The target was a recombination protein from Clostridium: MAEEKNKLNVVAKLQKVRADLQGVELRKTGRNTYSKYDYFELKDFLPDVAKLCNKHGVNPVFNMTKDVATLLIYDCDDIERFISFDMPVAISELKGCNAIQNIGGALTYAKRYLYMNAFEIAENDTTETEGEEEGARDPISNVQVKVIENLIKETNTDKMNFCAWAKVKDIKEIENRDLAYCMKMLNEKKDKIQQEKSGGKKGE

The starting design was an 82-residue minibinder: SEEEFGKEALLAIREKVRGGDEELFEKSMKALYEDQRAFFEFILDTDDEDDLEEAVRELVDMILFDPRKQFKLDFLRKNGNN

The two are predicted to dock like this:
């Protein structure tokens, strides 16, 4: 078989972008007061990603339909070659919502997620040697406890089973760093219950 | 400030919804994401002043860091005045 050589394929080009990006000092400007830590917004990394993509000859193209968000990493030297990164779009759960404004938020979230995944931009979850985000291991607030207890009640969730899953003895011991995941799980369960109610039939 | 404006608007919306404005309740739920809705419902239900102050502050903070912040502030501006 003839030896294929000389041109970097799109996979190798993407890896060069990822490697160079590790040498860039990125700063987080987003703050999630809900989970008590900072996160990257698009503006925090897009300029550097764009420069490195231009340097190495790839072109990321973002698209979103009602069901799927996609980031295609095109090879600028061969437009028929690309790498696809996909995620499902959760908007399908926004029944009865037709506001264009909800779409804008979903677009921003999906684009941020796909770019960070494709270019391996990590939210820094600090190791013991690097220290921790301020307050990440502190317990959630009393209001946050009560909101979670309301969601547990609304979803008919067994409180003891939820605590075991969350690896806490009581809801009030949930740490800030785990709050978003706890809320996500309970809200997904709530949406499933509400979808079943909305899909309920009259009569039999 | 946007923070103080948001707090005042949410309290005004709370009073209207507790007074029976079901249409405003539905509009508010549609304007919020799931986690924000849970805090909004708590704000509507609580009579504890300290809990209310904290929950309102937390919901405003979530709105201010939301990618659709301007839309939500416009919603609050339209519906949070009396």
């Amino acid at each position: 078989m003839a030896e294929e050589k000389n041109k970097l394929n799109v996979v190798a080009k993407l890896q060069k972008v990822r490697a160079d990006l590790q040498g860039v000092e990125l700063r987080k400007t987003g703050r999630n007061t809900y989970s008590k830590y900072d996160y990257f917004e698009l503006k925090d990394f897009l300029p550097d990603v764009a420069k490195l993509c231009n340097k190495h000859g790839v072109n990321p193209v973002f698209n979103m339909t009602k069901d799927v968000a996609t980031l295609l990493i095109y090879d600028c030297d061969d437009i028929e070659r690309f790498i696809s990164f996909d995620m499902p779009v959760a908007i399908s759960e926004l029944k009865g919502c037709n506001a264009i404004q909800n779409i804008g938020g979903a677009l921003t979230y999906a684009k941020r997620y796909l770019y960070m995944n494709a270019f391996e931009i990590a939210e820094n979850d600090t190791t013991e040697t690097e220290g921790e985000e301020e307050g990440a291991r502190d317990p959630i607030s009393n209001v946050q406890v009560k909101v979670i207890e309301n969601l547990i009640k609304e979803t008919n969730t067994d409180k003891m089973n939820f605590c075991a899953w969350a690896k806490v003895k009581d809801i009030k011991e949930i740490e800030n760093r785990d709050l978003a995941y706890c809320m996500k799980m309970l809200n997904e369960k709530k949406d499933k219950i509400q979808q079943e109610k909305s899909g309920g039939k009259k009569g039999e | 400030s946007e923070e103080e404006f948001g707090k005042e608007a949410l309290l005004a919306i709370r009073e209207k919804v507790r007074g029976g404005d079901e249409e405003l309740f539905e509009k508010s739920m549609k304007a919020l994401y799931e986690d924000q809705r849970a805090f909004f419902e708590f704000i509507l239900d609580t009579d504890d002043e300290d809990d209310l102050e904290e929950a309102v502050r937390e919901l405003v903070d979530m709105i201010l860091f939301d990618p659709r912040k301007q839309f939500k502030l416009d919603f609050l501006r339209k519906n949070g005045n009396n």

The site centred on a helical stretch of the target, where V143, V147 and L151 formed a nonpolar patch beside Q144 and K146. Target M183, N187 and K190 extended the helical surface, and R31, T33, Y34 and K36 lay on a strand and loop segment. The binder faced the site with helices 3 and 4, placing A38, F39 and F42 on the patch, while its E41 and D51 formed salt bridges with target K190 and K146, respectively.

Every structure and effect reported here was computed rather than measured. Each mutant was made from, and compared with, the best design so far, called the template.

## Mutant 1: F42S, D61S

In silico, the affinity of the F42S, D61S mutant fell far below the template's. Binder F42, on helix 3, had covered target V143, K146 and V147, and D61, on helix 4, had rested on target T33. The mutant could not be placed reliably. Losing a large ring from the nonpolar patch was a plausible cause, though the edits were not separated.

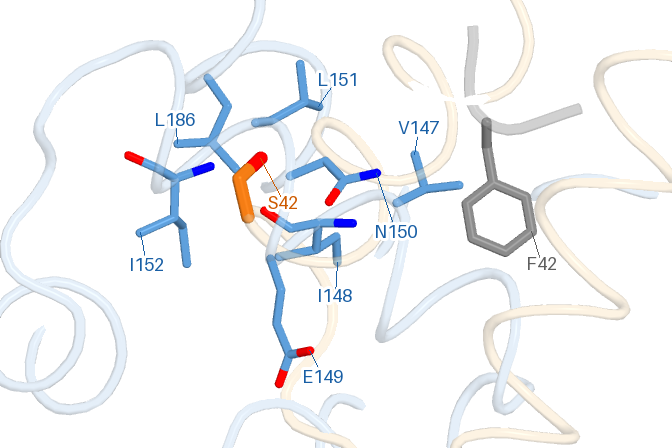
F42S overlaid on the template's pose, with the old side chain gray, the new one orange, and target residues including V147, N150 and L151 blue. In every panel, a dashed line is a polar contact in that particular model; the description keeps to bonds found in a majority of the models.

## Mutant 2: K30R, F39L

Under K30R and F39L, predicted binding was worse. Position 30, on helix 2, had no steady partner before or after. On helix 3, F39 had packed against target V143, Q144 and V147, which the smaller leucine only grazed. The binder shifted, its E34 left target N187, and its E54 lost a hydrogen bond to target S141. Leucine probably filled the space too poorly, despite being nonpolar.

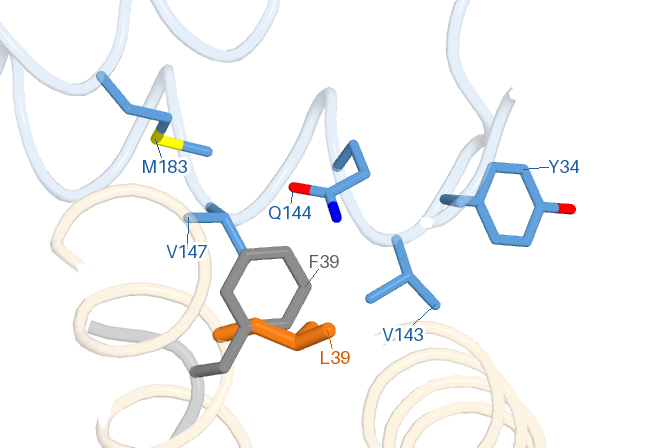
F39L with target Y34, V143, Q144, V147 and M183.

## Mutant 3: K30Y, R37T

Modelled binding by the K30Y, R37T mutant trailed that of the template. Neither K30 on helix 2 nor R37 on helix 3 had held a lasting contact with the target, and the mutant's placement was uncertain. The contacts did not explain the decline.

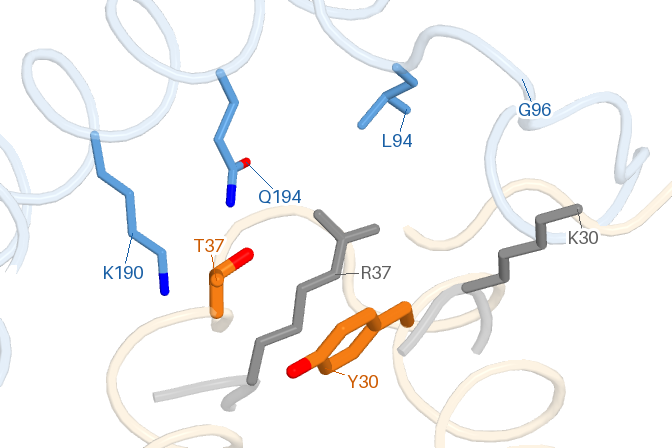
K30Y and R37T overlaid on the template's pose, with target L94, G96, K190 and Q194.

## Mutant 4: E34D, E58L

With E34D and E58L, computed binding improved over the template. On helix 3, the shorter D34 still lay against target N187 and near the like charge of D191. On helix 4, E58 had hydrogen-bonded to target S141 and Q144; leucine instead packed against V143 and Q144, and the pose shifted. Extra nonpolar cover for V143 may have outweighed the lost hydrogen bonds, although neither edit was tested alone. Both were carried forward in the new template.

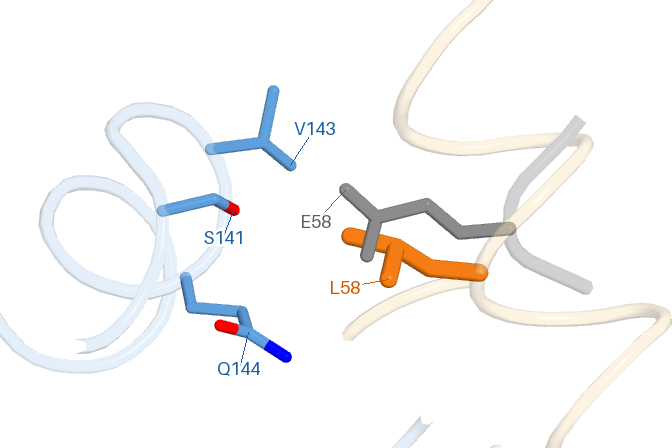
E58L with target S141, V143 and Q144.

## Mutant 5: A55L, D61N

The calculated affinity of the A55L, D61N mutant dropped sharply. In the template's helix 4, A55 had just brushed target V143, and D61 had hydrogen-bonded to target T33. No dependable pose emerged for the mutant. Leucine may have crowded a space suited to alanine, or the charge at 61 may have mattered.

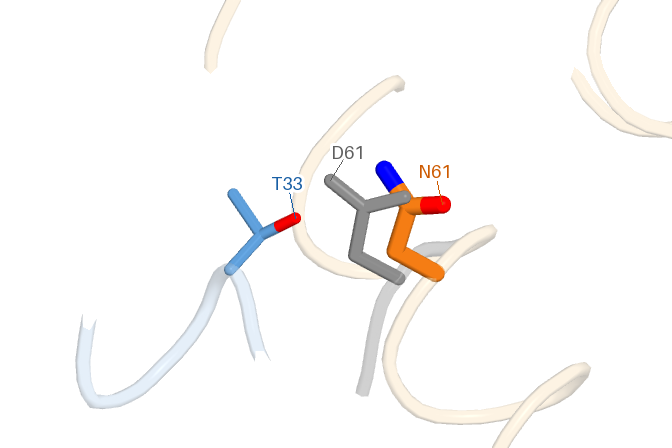
D61N overlaid on the template's pose, with target T33.

## Mutant 6: D51E, F65Y

Under D51E and F65Y, both on helix 4, binding was predicted to be far worse. D51 had touched target V143 and formed a salt bridge with K146, while F65 had lain against target N32 and Y39. The edits added only a methylene and a hydroxyl, yet left the binding mode unresolved. One possibility was that the salt bridge needed the shorter acid.

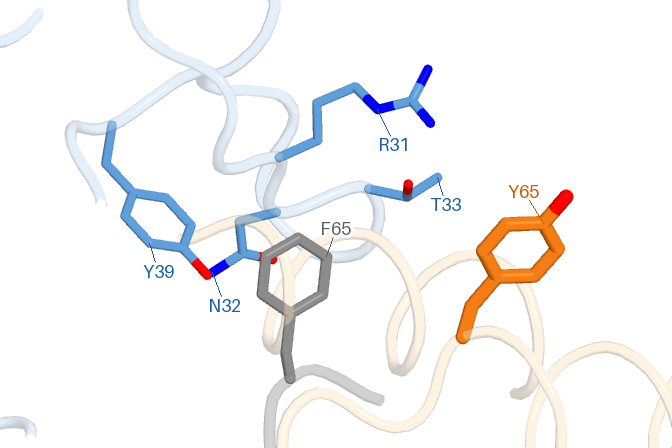
F65Y overlaid on the template's pose, with target R31, N32, T33 and Y39.

## Mutant 7: D35N, F65I

Expected binding by the D35N, F65I mutant lagged far behind the template's. D35, on helix 3, had sat against target M183, and F65 against target N32 and Y39. One edit removed a charge, and the other swapped a flat ring for a branched side chain. Without a trustworthy pose, neither could be singled out.

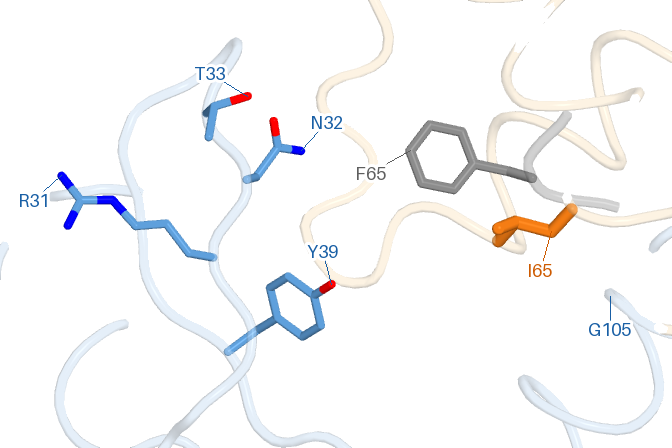
F65I with target R31, N32, T33 and Y39.

## Mutant 8: R68K, F71E

With R68K and F71E, modelled binding improved over the template. Neither position 68, in a loop, nor 71, on helix 5, held a steady target contact before or after. The pose shifted, however: binder D35 gained a hydrogen bond to target Y34, binder D61 formed a salt bridge with target K36, and binder F65 settled against that same lysine. The benefit therefore appeared indirect and could not be assigned to either edit. Both joined the template.

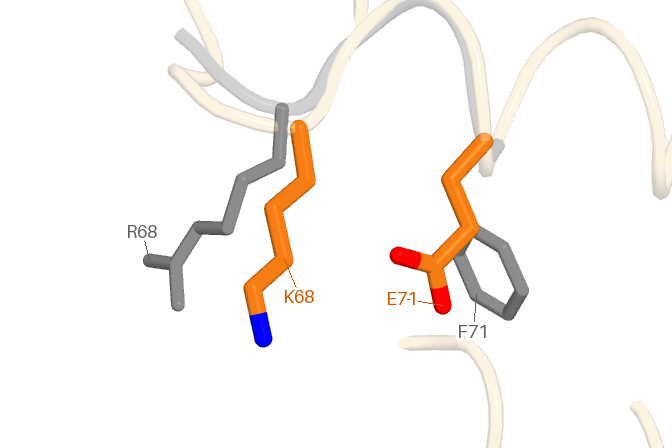
R68K and F71E, with the old binder overlaid on the new pose and no target residue near enough to draw.

## Mutant 9: D51G, E54S

In silico, the affinity of the D51G, E54S mutant declined steeply. Both helix 4 acids had leaned on target V143, and D51 had also paired with target K146. The mutant had no convincing placement. Its smaller residues presumably gave up that packing and the charge pair, and glycine may also have loosened the helix.

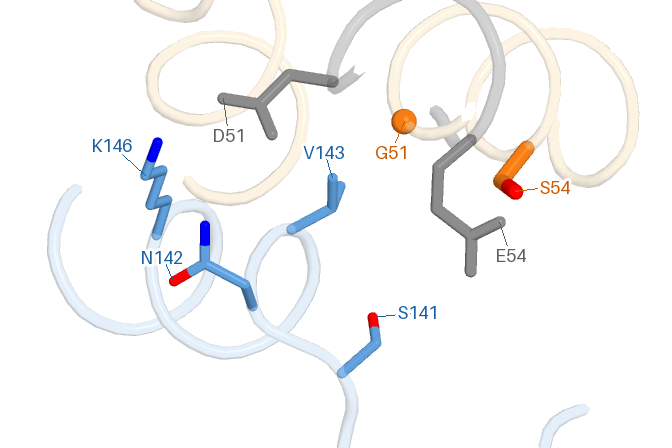
D51G and E54S overlaid on the template's pose, with target S141, N142, V143 and K146.

## Mutant 10: E54L, M62I

Under E54L and M62I, computed binding was much worse. On helix 4, E54 had contacted target V143 and M62 had packed against target Y34; the new contacts could not be established. Isoleucine, branched near the backbone, may have fitted the tyrosine less well than flexible methionine, but E54L could also have been responsible.

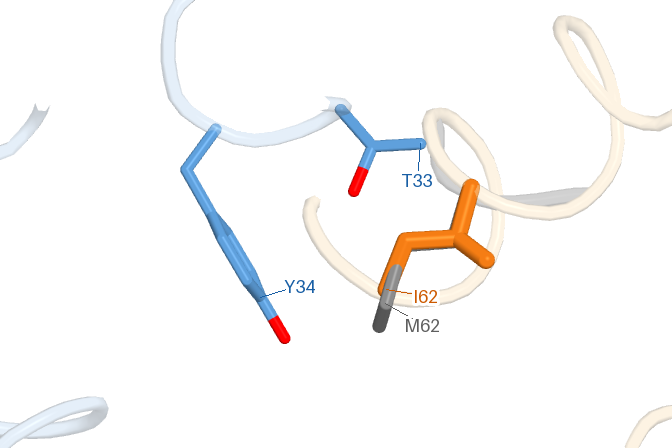
M62I overlaid on the template's pose, with target T33 and Y34.

## Mutant 11: D35F, F65T

Predicted binding by the D35F, F65T mutant fell far short of the template's. F35 lay against target Y34 and M183 but could not replace the aspartate's hydrogen bonds to Y34 and N187. T65 still touched target R31, but the backbone hydrogen bond to that residue and the packing against target K36 were gone. The added bulk at 35 apparently did not make up for these losses.

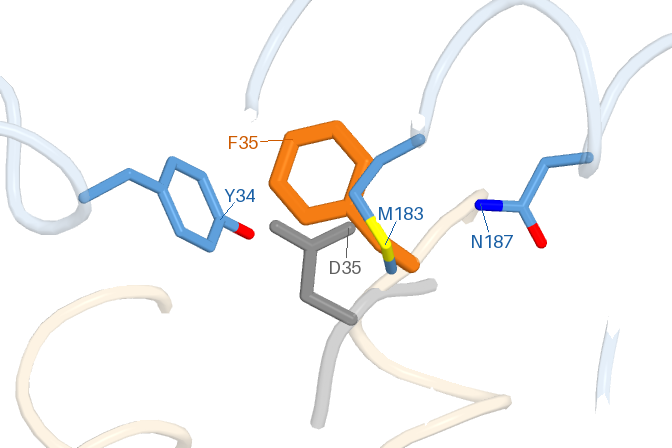
D35F with target Y34, M183 and N187.

## Mutant 12: F39P, D61R

With F39P and D61R, modelled binding deteriorated greatly. F39 had spanned target Y34, V143, Q144 and V147, and D61 had paired with target K36. No reliable pose was obtained, and either edit could have accounted for that: proline removed the ring and tends to break helices, while arginine put a positive charge where an acid had met a lysine.

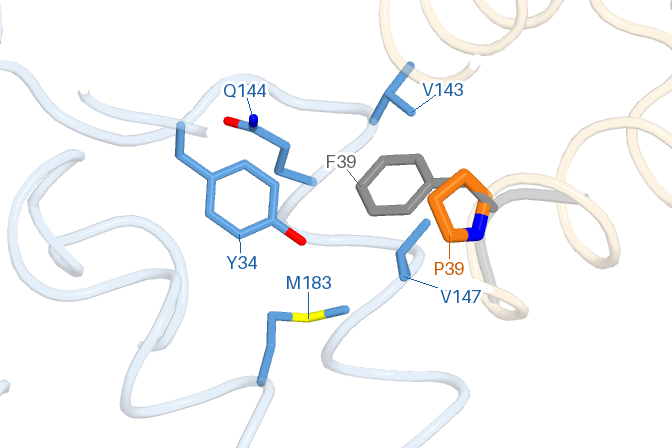
F39P overlaid on the template's pose, with target Y34, V143, Q144 and V147.

## Mutant 13: D35E, F42R

The computed affinity of the D35E, F42R mutant was far below the template's. D35 had hydrogen-bonded to target Y34 and N187, and F42 had covered target V143, K146 and V147. The mutant's position remained uncertain. Arginine was probably a poor match for valines beside a lysine, and glutamate may have been too long to preserve the hydrogen bonds.

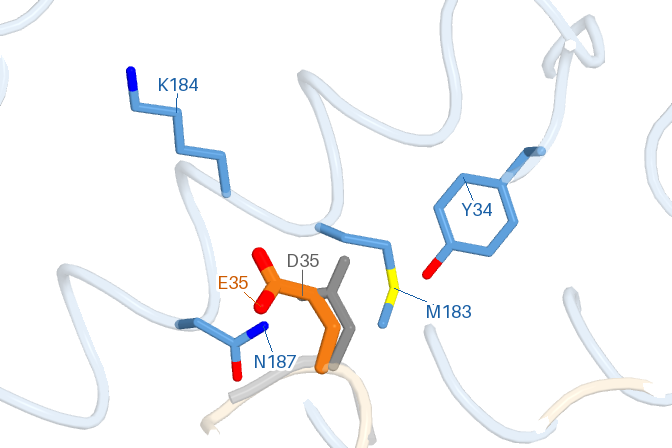
D35E overlaid on the template's pose, with target Y34, M183, K184 and N187.

## Mutant 14: D34S, D35L

Under D34S and D35L, binding was expected to be far worse. S34 kept the contact with target N187 and removed a like charge near D191. L35 still touched target M183 but lost the hydrogen bonds to Y34 and N187. That loss seemed the likelier cause, and any relief of repulsion did not offset it.

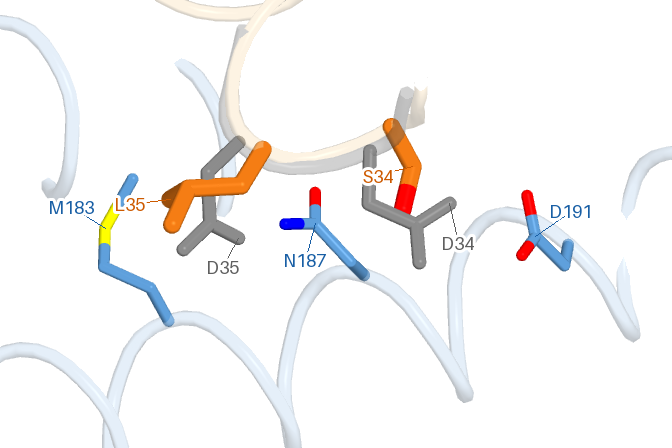
D34S and D35L, with the old binder overlaid on the new pose beside target M183, N187 and D191.

## Mutant 15: D34P, F65N

Predicted binding by the D34P, F65N mutant resembled that of the template, which was retained. P34 stayed against target N187 with no charge to repel D191, although binder D35 lost its hydrogen bond to N187. N65 only skimmed target R31, losing the backbone hydrogen bond there and the contact with K36. Either these interactions mattered little, or reduced repulsion balanced their loss.

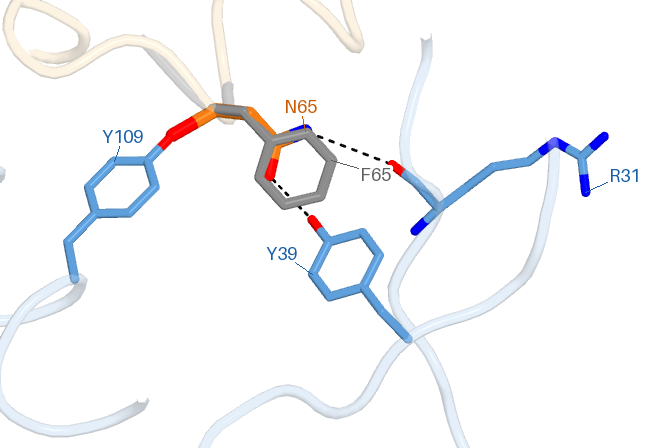
F65N, with the old binder overlaid on the new pose beside target R31, Y39 and Y109.

## Mutant 16: D35N, F42Y

With D35N and F42Y, calculated binding deteriorated severely. N35 kept the contact with target M183 and the hydrogen bond to N187, but not the one to Y34. Y42 covered the same target residues as phenylalanine had, while binder F39 lost touch with target V143. The missing carboxylate, a hydroxyl disturbing the nonpolar patch, or both may have been the cause.

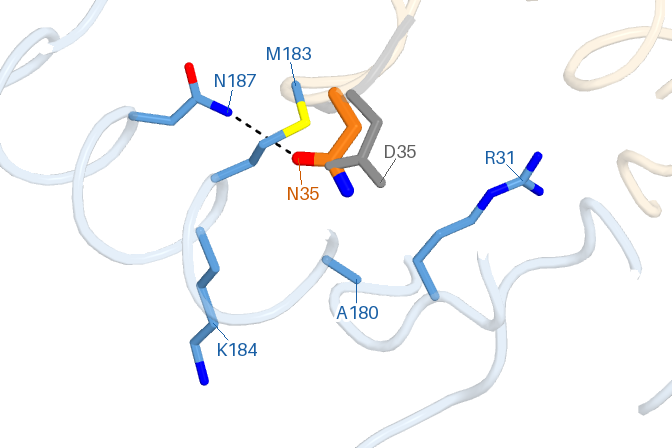
D35N, with the old binder overlaid on the new pose beside target residues including M183, K184 and N187.

## The final design and what the target favors

The best design was mutant 8, which carried E34D, E58L, R68K and F71E and was predicted to bind far better than the start: SEEEFGKEALLAIREKVRGGDEELFEKSMKALYDDQRAFFEFILDTDDEDDLEEAVRLLVDMILFDPKKQEKLDFLRKNGNN

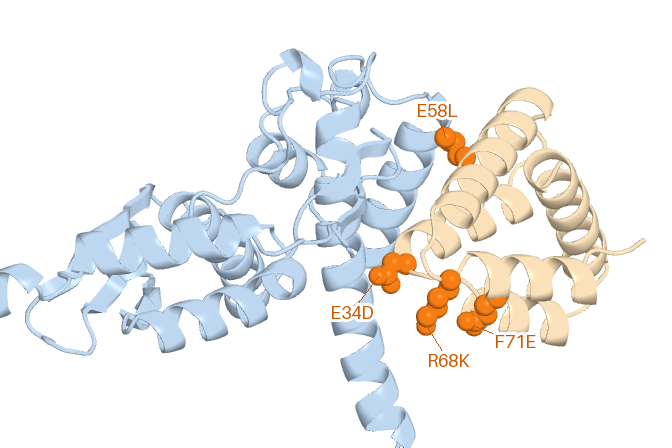
The final complex, with the target pale blue, the binder pale orange, and side chains that differ from the start as orange spheres.

Because all edits came in pairs, the preferences of single positions remained inferences. The predictions favored a nonpolar core over target V143, V147 and L151, made of binder A38, phenylalanines at 39 and 42, and leucine at 58, with binder M62 against target Y34.

Around that core, they favored acids with specific partners: binder D35 with target Y34 and N187, D51 with target K146, and D61 with target K36. Every mutant that replaced one of these aspartates fared far worse, even with glutamate or asparagine. Binder E54 was also best kept against target V143, while the salt bridge from E41 to target K190 went untested. Binder positions 34 and 65 tolerated change in one pairing, and edits without direct contacts could still alter the outcome.

The predictions argued against smaller or more polar residues at binder positions 39 and 42, hydrophobic ones at 35, extra bulk at 55, and changes in length or charge at aspartates 35, 51 and 61.